Researcher: The target is the large subunit of bacterial exodeoxyribonuclease VII: MQHSLFDLAPTLTVAQLVKQIKNVVEGDDLLRDVWVRGEVSNFTQSAAGHLYFTLKDRDAGIRCVMWRSDAARVFRLPANGNAIEVHGKVSLYETRGDLQLYVDEIKLTGAGALWQEFERLRARLDAEGLFAAERKRALPQFPRVIGVVTSRDGAVFHDICNITRRRYPLVEILLAPTLVQGNAAPPQIVRAIETLNRFEIDLLIVARGGGSIET

The starting binder is a nanobody, numbered sequentially rather than by an antibody scheme: QVQLVETGGGLVQAGGSLRLSCAASGSTDNIVALGWFRQAPGKEREFVATIDVEEGSAYYADSVKGRFTISRDNGKNMVYLQMHSLKPEDTAIYYCAAEVYPEDDWLRTEEYWGQGTQVTVSS

In silico complex, binder last:
């Protein structure tokens, strides 16, 4: 599809050229309904709730826009550096003649997908009452064994130990050290939780130094 | 680089109508979305309506759906908020906002805000 009716006709204005390209792009069946995988950069959420970001790989990048109504349905917003898949349609931002991907759905992949599966597991256990039952049983006045999932050398572990010893001086603390940031962290956190579940612990704490994902 | 000036505020009786206008000036070619927000005394600023520039799709807060209409004049860099069936709880300062792709940092967006216009709805 290399020719348009305008190629047989007089010289186009810039606006006419850009509009023609936009029409071709918007008329393509693939580009109207596409899944695209990449890494997030330059992520912003506006006051109106619109999302703006760049989706990139080693070879290319494309500007992405997700309007408020679609963005409101996103369970967990992506962050810079996350690997994601997005669904949407391609068009042009006519003022600059730039390609844009108008996104209506986001899926986290890789480490992000593991975080999402971790959250689904937590929500399912909470719905089945396992967190409520664990909190009722795991919040005795005098817990004996507390399991902790955090980094080995992090300040969070040190703080947990100090606070716990002041409040419960006879308590044992079991550390399952793991990465708590980056793409490798979610699978290690899952394994750490599974390891601690082999012991009889009264309370489980999952924490990270830059903010808590599970507290 | 974008200046926004709201007009059209005032005092109106409950059940009445009012039309707010926002004039955008400066580097307006790179505006990608426009919106209206409001802030009642002692409350946080809340979203009212937004309209994207490319497709012209409008989105509203639930509290104003069916009563307020956002629209845009392509040729004059104007955005409007037509308000009908006004209630005393609509009393607030109304702000216009623009979301912009900067000329010198195309990969980012910036937000610009107007000074606000007072809307007072009496019972």
């Amino acid at each position: 599809m290399q020719h348009s009716l305008f190629d047989l006709a007089p010289t186009l204005t810039v606006a006419q050229l850009v509009k023609q390209i936009k029409n071709v792009v918007e008329g393509d069946d693939l580009l109207r309904d596409v899944w695209v995988r990449g890494e997030v950069s330059n992520f912003t959420q506006s006051a109106a709730g619109h999302l703006y970001f760049t989706l990139k790989d080693r070879d290319a990048g494309i500007r992405c826009v997700m309007w408020r109504s679609d963005a409101a349905r996103v369970f967990r917003l992506p962050a810079n550096g996350n690997a994601i898949e997005v669904h949407g349609k391609v068009s042009l931002y006519e003022t600059r003649g730039d390609l844009q991907l108008y996104v209506d759905e986001i899926k986290l992949t890789g480490a992000g997908a593991l975080w999402q599966e971790f959250e689904r597991l937590r929500a399912r256990l909470d719905a089945e009452g396992l967190f409520a039952a664990e909190r009722k049983r795991a919040l005795p006045q005098f817990p004996r064994v507390i399991g902790v999932v955090t980094s080995r050398d992090g300040a969070v572990f040190h703080d947990i130990c100090n606070i716990t010893r002041r409040r419960y001086p006879l308590v044992e603390i079991l550390l399952a050290p793991t990465l708590v940031q980056g793409n490798a962290a979610p699978p290690q956190i899952v394994r750490a939780i599974e390891t601690l579940n082999r012991f009889e612990i009264d309370l489980l704490i999952v924490a990270r130094g830059g903010g808590s994902i599970e507290t | 680089q974008v200046q926004l000036v709201e007009t059209g505020g005032g005092l109106v009786q409950a059940g009445g109508s009012l039309r707010l206008s926002c004039a955008a000036s400066g580097s307006t070619d790179n505006i990608v979305a426009l919106g209206w927000f409001r802030q009642a005394p002692g409350k946080e600023r809340e979203f009212v309506a937004t309209i994207d520039v490319e497709e012209g799709s409008a989105y509203y807060a639930d509290s104003v759906k069916g009563r307020f209409t956002i629209s845009r004049d392509n040729g004059k860099n104007m955005v409007y908020l037509q308000m009908h069936s006004l209630k005393p709880e609509d009393t607030a300062i109304y702000y216009c906002a623009a979301e912009v792709y900067p000329e010198d940092d195309w990969l980012r967006t910036e937000e610009y805000w107007g000074q606000g216009t007072q809307v007072t709805v009496s019972s």

How does it sit?

Modeller: The structures and outcomes here are computed, so every binding effect is a prediction, not a measurement. The nanobody lies across a set of target strands and loops. Its CDR3 covers the target's S46, Y52 and R63, CDR2 meets H50, W67 and K89, and CDR1 reaches Y93 and T95. Framework residues F37, F47 and W113 gather around the target's A47 and A48. Each step is compared with the template, the best design so far.

Researcher: If we introduce A33V, Y101H and L107I, should we expect improvement?

Modeller: No, expect a decline. In CDR1, V33 gains packing against the target's H50 and W67, and in CDR3, I107 reaches its N42 and R63. But H101 keeps only R63, whereas tyrosine also engaged the target's Y52, Y93 and Q100. CDR1 loses its backbone hydrogen bonds too. The losses probably outweigh the gains, though no single edit can be blamed.

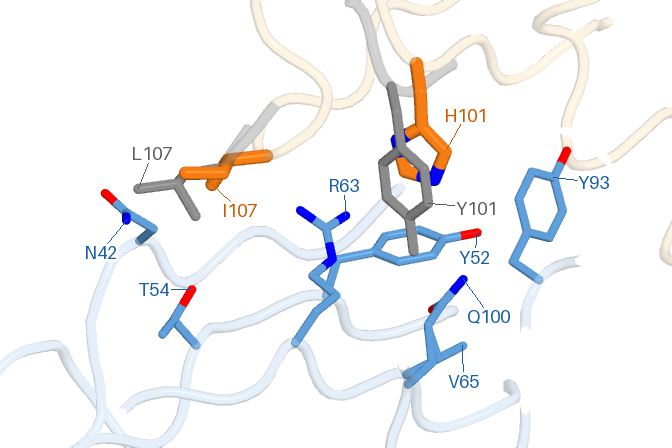
Y101H and L107I near the target's N42, R63 and Y93, with old side chains gray, new ones orange and target residues blue. These views use one predicted model apiece and draw its polar contacts as dashes; the text follows the consensus of the predictions, so the two can differ.

Researcher: Is the Y59R variant predicted to be the better binder?

Modeller: No, predicted far worse. In CDR2, Y59 rests against the target's W67 and S69, and with arginine no reliable pose emerges. Replacing an aromatic ring with a positive charge near the target's R68 may be the trouble.

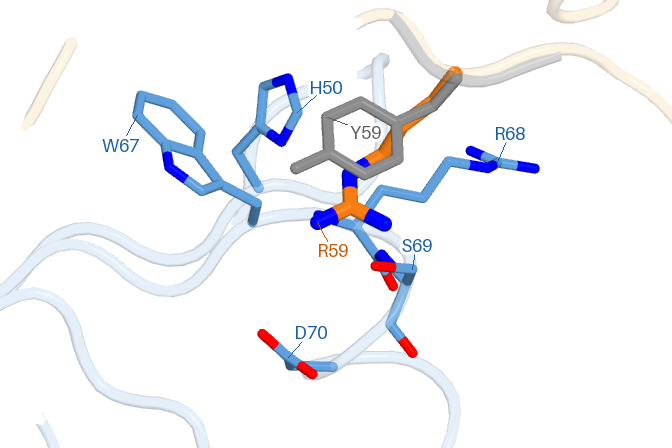
Y59R laid onto the template's pose, near the target's W67, R68 and S69.

Researcher: How does R108V affect the thermodynamic favourability of binding?

Modeller: It is predicted to be essentially unaffected. This CDR3 arginine only grazes the target's N42. Valine sits more closely against it, while the binder's D29 loses a backbone hydrogen bond. The template stays.

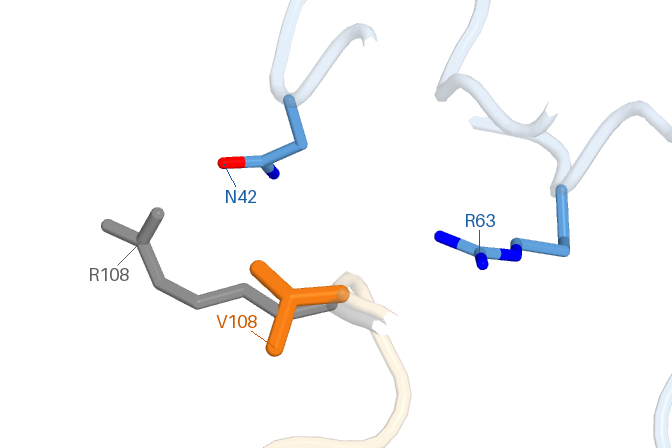
R108V beside the target's N42 and R63.

Researcher: Is the variant with I31V, V32Y and Y59L worse than the template?

Modeller: Yes, predicted far worse, with no dependable pose. In CDR1, I31 brushed the target's Y93 and V32 leaned on its Y52. Tyrosine may crowd that space, or leucine may poorly replace the ring at 59, but the effects cannot be separated.

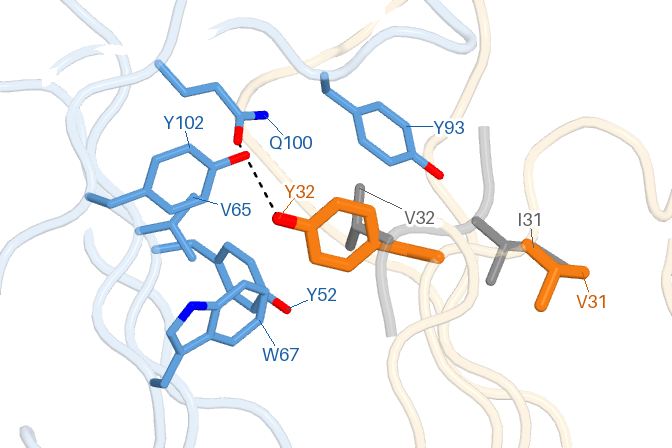
V32Y and I31V near the target's Y52, W67 and Y93.

Researcher: What's the effect of T50W, E55D and Y59F, all in CDR2?

Modeller: Negative, and strongly so in the prediction, which finds no convincing pose. T50 fitted against the target's A48 and hydrogen-bonded to its H50, where tryptophan may be too bulky. Aspartate shortens the side chain that pairs with the target's K89, and phenylalanine removes Y59's hydroxyl. Any could contribute.

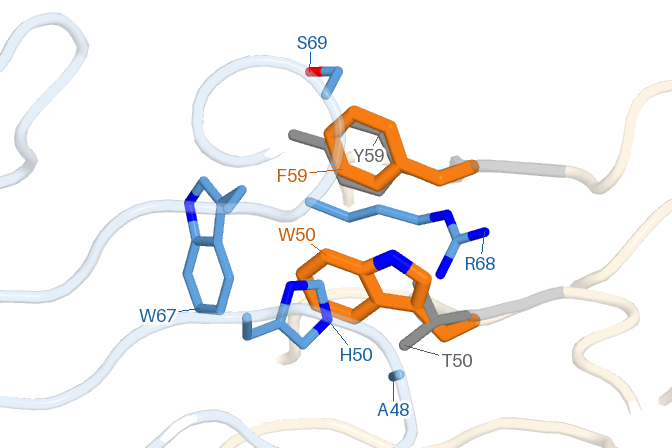
Y59F and T50W laid onto the template's pose, near the target's A48, H50 and W67.

Researcher: How does E54P look for binding?

Modeller: Promising: predicted binding improves, and this becomes the template. The CDR2 glutamate formed a salt bridge with the target's K22 but sat near its like-charged E94. Proline instead nestles against the target's W67, Y93 and Y102. A compact nonpolar ring seems to suit this aromatic patch, and it removes the likely repulsion.

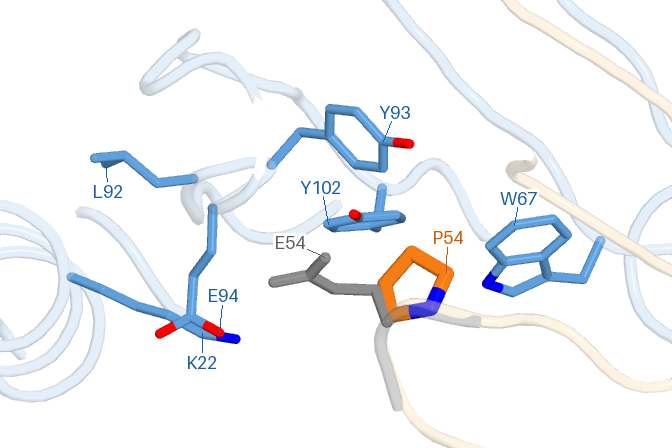
E54P among the target's K22, W67, Y93, E94 and Y102.

Researcher: If we introduce N30G, Y101P and W106G, should we expect a gain?

Modeller: No, expect no meaningful change, so none is kept. CDR1 position 30 remains peripheral. P101 retains the target's Y52 and gains a backbone hydrogen bond to R96, but lets go of R63, Y93 and Q100. In CDR3, G106 gives up tryptophan's contacts with the target's R63 and R96. New packing by the binder's D29, V32 and V53 may compensate.

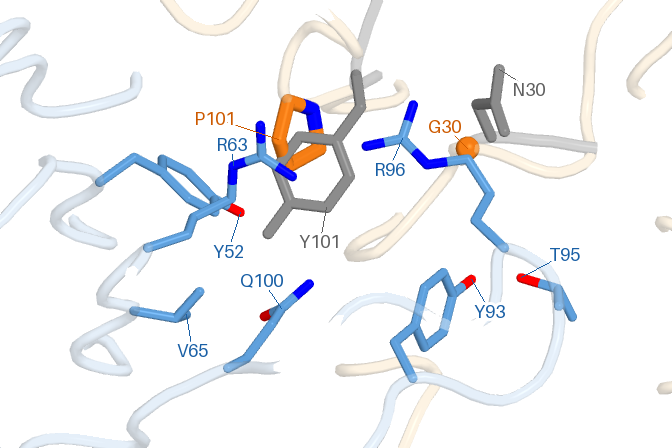
Y101P and N30G near the target's Y52, Y93 and R96.

Researcher: Is D29S predicted to make a better binder?

Modeller: No, predicted comparable, and the template stands. Serine keeps the backbone hydrogen bond to the target's Y93 and adds one to T95. Backbone bonding may explain why the side chain matters little.

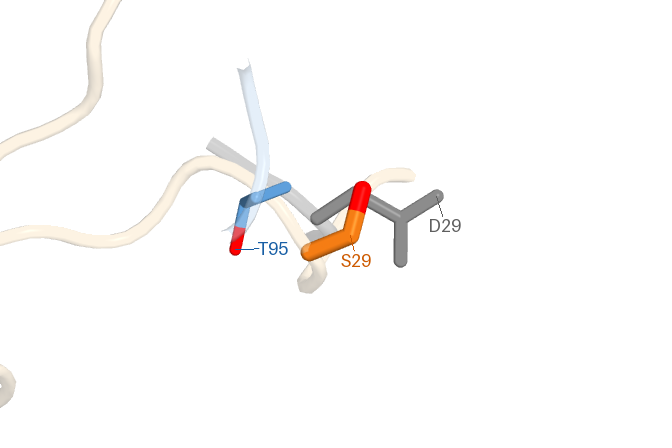
D29S beside the target's T95.

Researcher: What does W106R do to the favourability of binding?

Modeller: It goes down sharply in the prediction, leaving no trustworthy pose. Tryptophan lay against the target's R63 and R96. Since glycine was tolerated here alongside other edits, placing a positive charge by two arginines is a likelier cause than losing the ring.

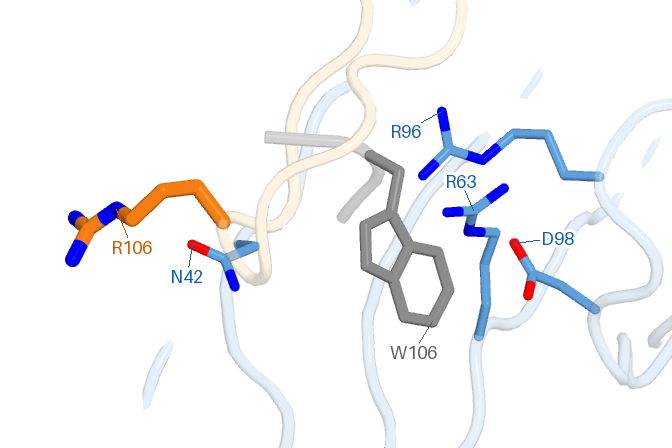
W106R laid onto the template's pose, near the target's R63 and R96.

Researcher: Is the variant with N30G, V32L and R108P worse than the template?

Modeller: No, it's predicted better, and all three carry forward. L32 spans the target's Y52 and Y93, where valine reached only Y52. P108 settles against the target's N42, which arginine did not steadily touch, while G30 stays marginal. The binder's Y101 trades the target's Y93 and Q100 for a backbone hydrogen bond to R96. Added nonpolar packing plausibly helps, but the credit belongs to the group.

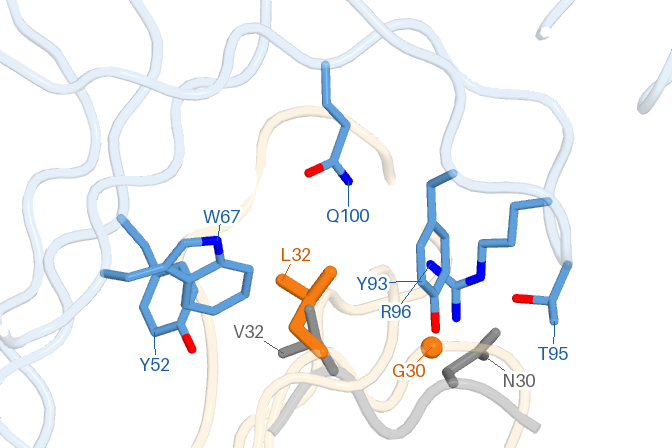
V32L and N30G near the target's Y52, Y93 and R96.

Researcher: What's the effect of D52E?

Modeller: Neutral, as modelled. Both acids at this CDR2 position lie against the target's W67, and the longer glutamate adds a hydrogen bond to it. That brings no evident benefit, so aspartate stays.

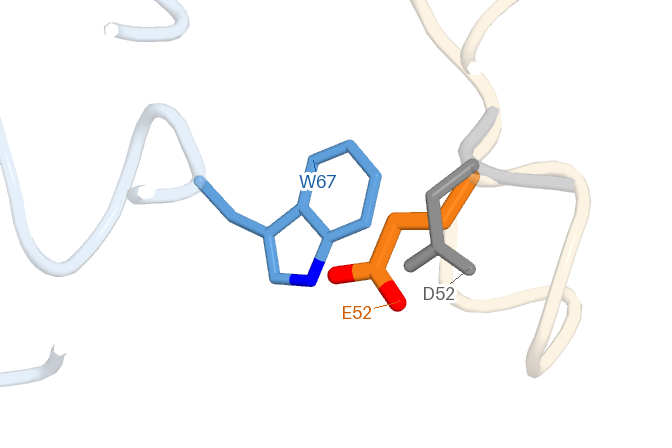
D52E beside the target's W67.

Researcher: How does D52E look together with P108L and T109I?

Modeller: Unremarkable, with predicted binding about unchanged and nothing kept. E52 again hydrogen-bonds to the target's W67. In CDR3, L108 and I109 meet the target's N42 and Y52 just as their predecessors did, so the extra bulk finds no new partner.

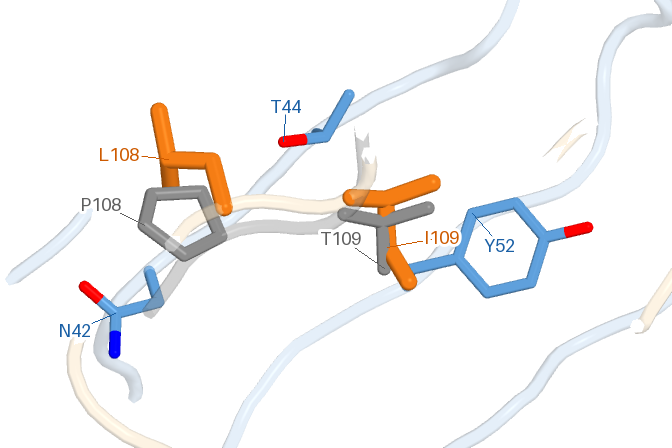
P108L and T109I near the target's N42, T44 and Y52.

Researcher: If we introduce E99D, W106G and L107F in CDR3, should we expect improvement?

Modeller: Yes, improvement is expected, making this the template. The shorter D99 keeps both hydrogen bonds to the target's S46 and Y52, though it no longer packs against S46. W106, by now making only a backbone hydrogen bond to the target's N42, loses it as glycine. F107, like leucine, merely skims N42. The binder's E111 adds packing with the target's A47, but the contacts don't clearly explain the gain.

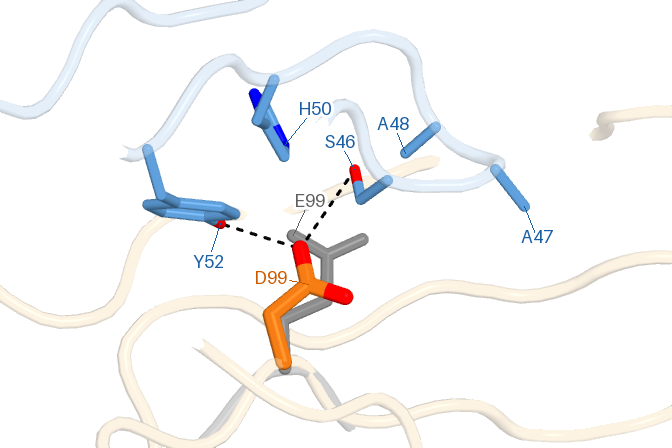
E99D near the target's S46, H50 and Y52.

Researcher: Is D99L predicted to be the better binder?

Modeller: No, predicted far worse, without a credible pose. Leucine is similar in size to aspartate but cannot accept hydrogen bonds from the hydroxyls of the target's S46 and Y52. Both acids make those bonds, which suggests they anchor the interface.

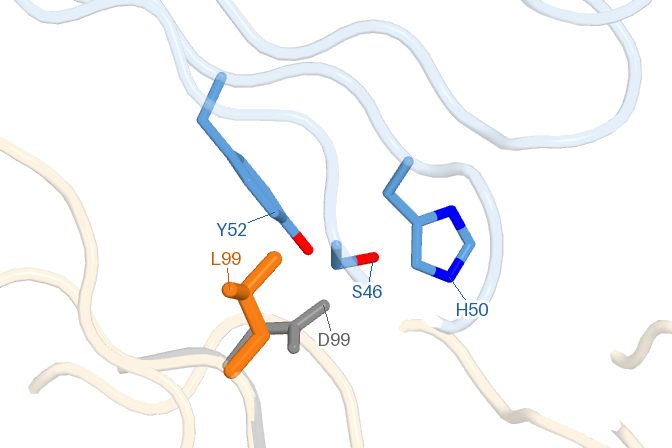
D99L laid onto the template's pose, near the target's S46, H50 and Y52.

Researcher: How does E55F affect the favourability of binding?

Modeller: It is predicted to stay about level, so glutamate remains. The salt bridge with the target's K89 gives way to packing against W67, K89 and Y102, apparently an even exchange.

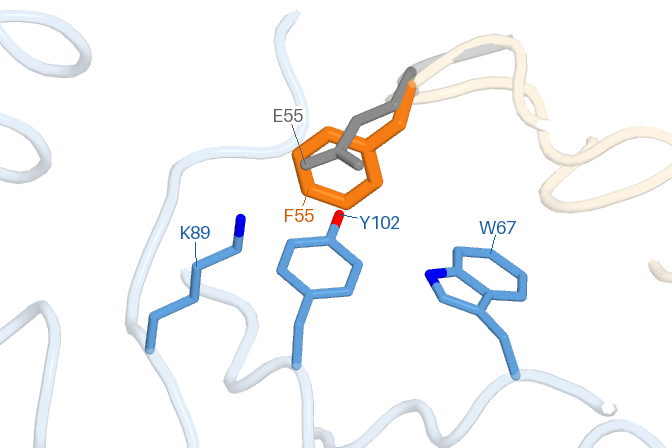
E55F among the target's W67, K89 and Y102.

Researcher: Is the Y101N variant worse than the template?

Modeller: No, they're predicted comparable, and tyrosine stays. Asparagine preserves the contact with the target's R63 and the backbone hydrogen bond to R96, and adds a hydrogen bond to Q100. The ring seems dispensable in this template.

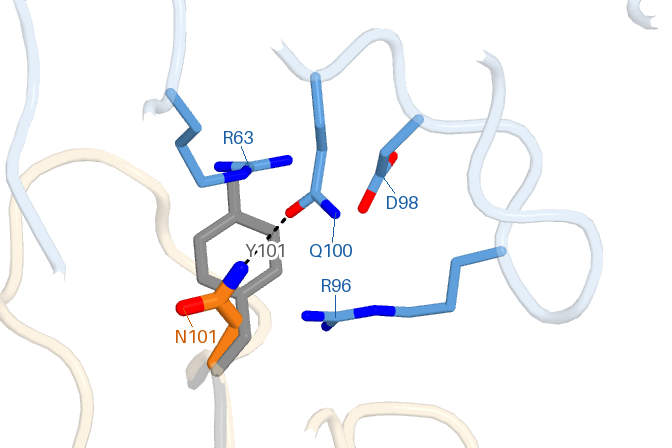
Y101N near the target's R63, R96 and Q100.

Researcher: Which design comes out best overall?

Modeller: The one carrying N30G, V32L, E54P, E99D, W106G, L107F and R108P: QVQLVETGGGLVQAGGSLRLSCAASGSTDGILALGWFRQAPGKEREFVATIDVPEGSAYYADSVKGRFTISRDNGKNMVYLQMHSLKPEDTAIYYCAADVYPEDDGFPTEEYWGQGTQVTVSS

It is predicted to bind far better than the start, with a confidently modelled interface.

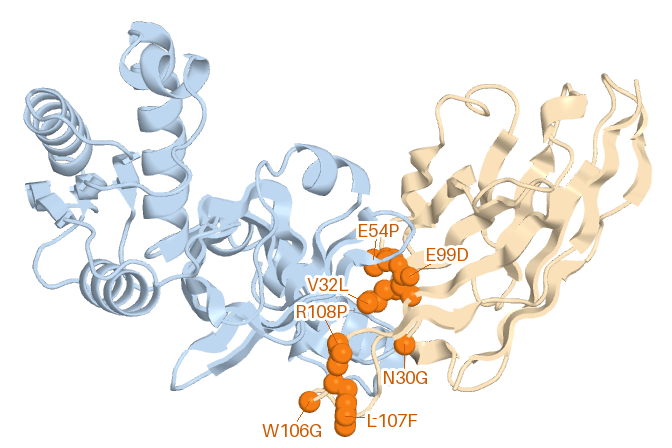
The final complex, with the target pale blue, the binder pale orange and side chains that differ from the start as orange spheres.

Researcher: So what does this target want from a binder?

Modeller: The predictions favor an acid at binder position 99, hydrogen-bonding to the target's S46 and Y52, and compact nonpolar side chains against its aromatics: proline at 54 and, on evidence from a combined step, leucine at 32. The binder's F37, F47, T50, E111 and W113 surround the target's A47 and A48, while CDR1 and CDR3 backbone bonds hold its Y93 to R96 stretch. Tyrosine is safest at binder position 59, since every variant replacing it fares badly, although it is not among the final design's main contacts. Positions 29, 52, 55, 101 and 108 accept some variation. The predictions disfavor arginine at 59 or 106, near the target's own arginines, a nonpolar residue at 99, and possibly large aromatics at 32 or 50.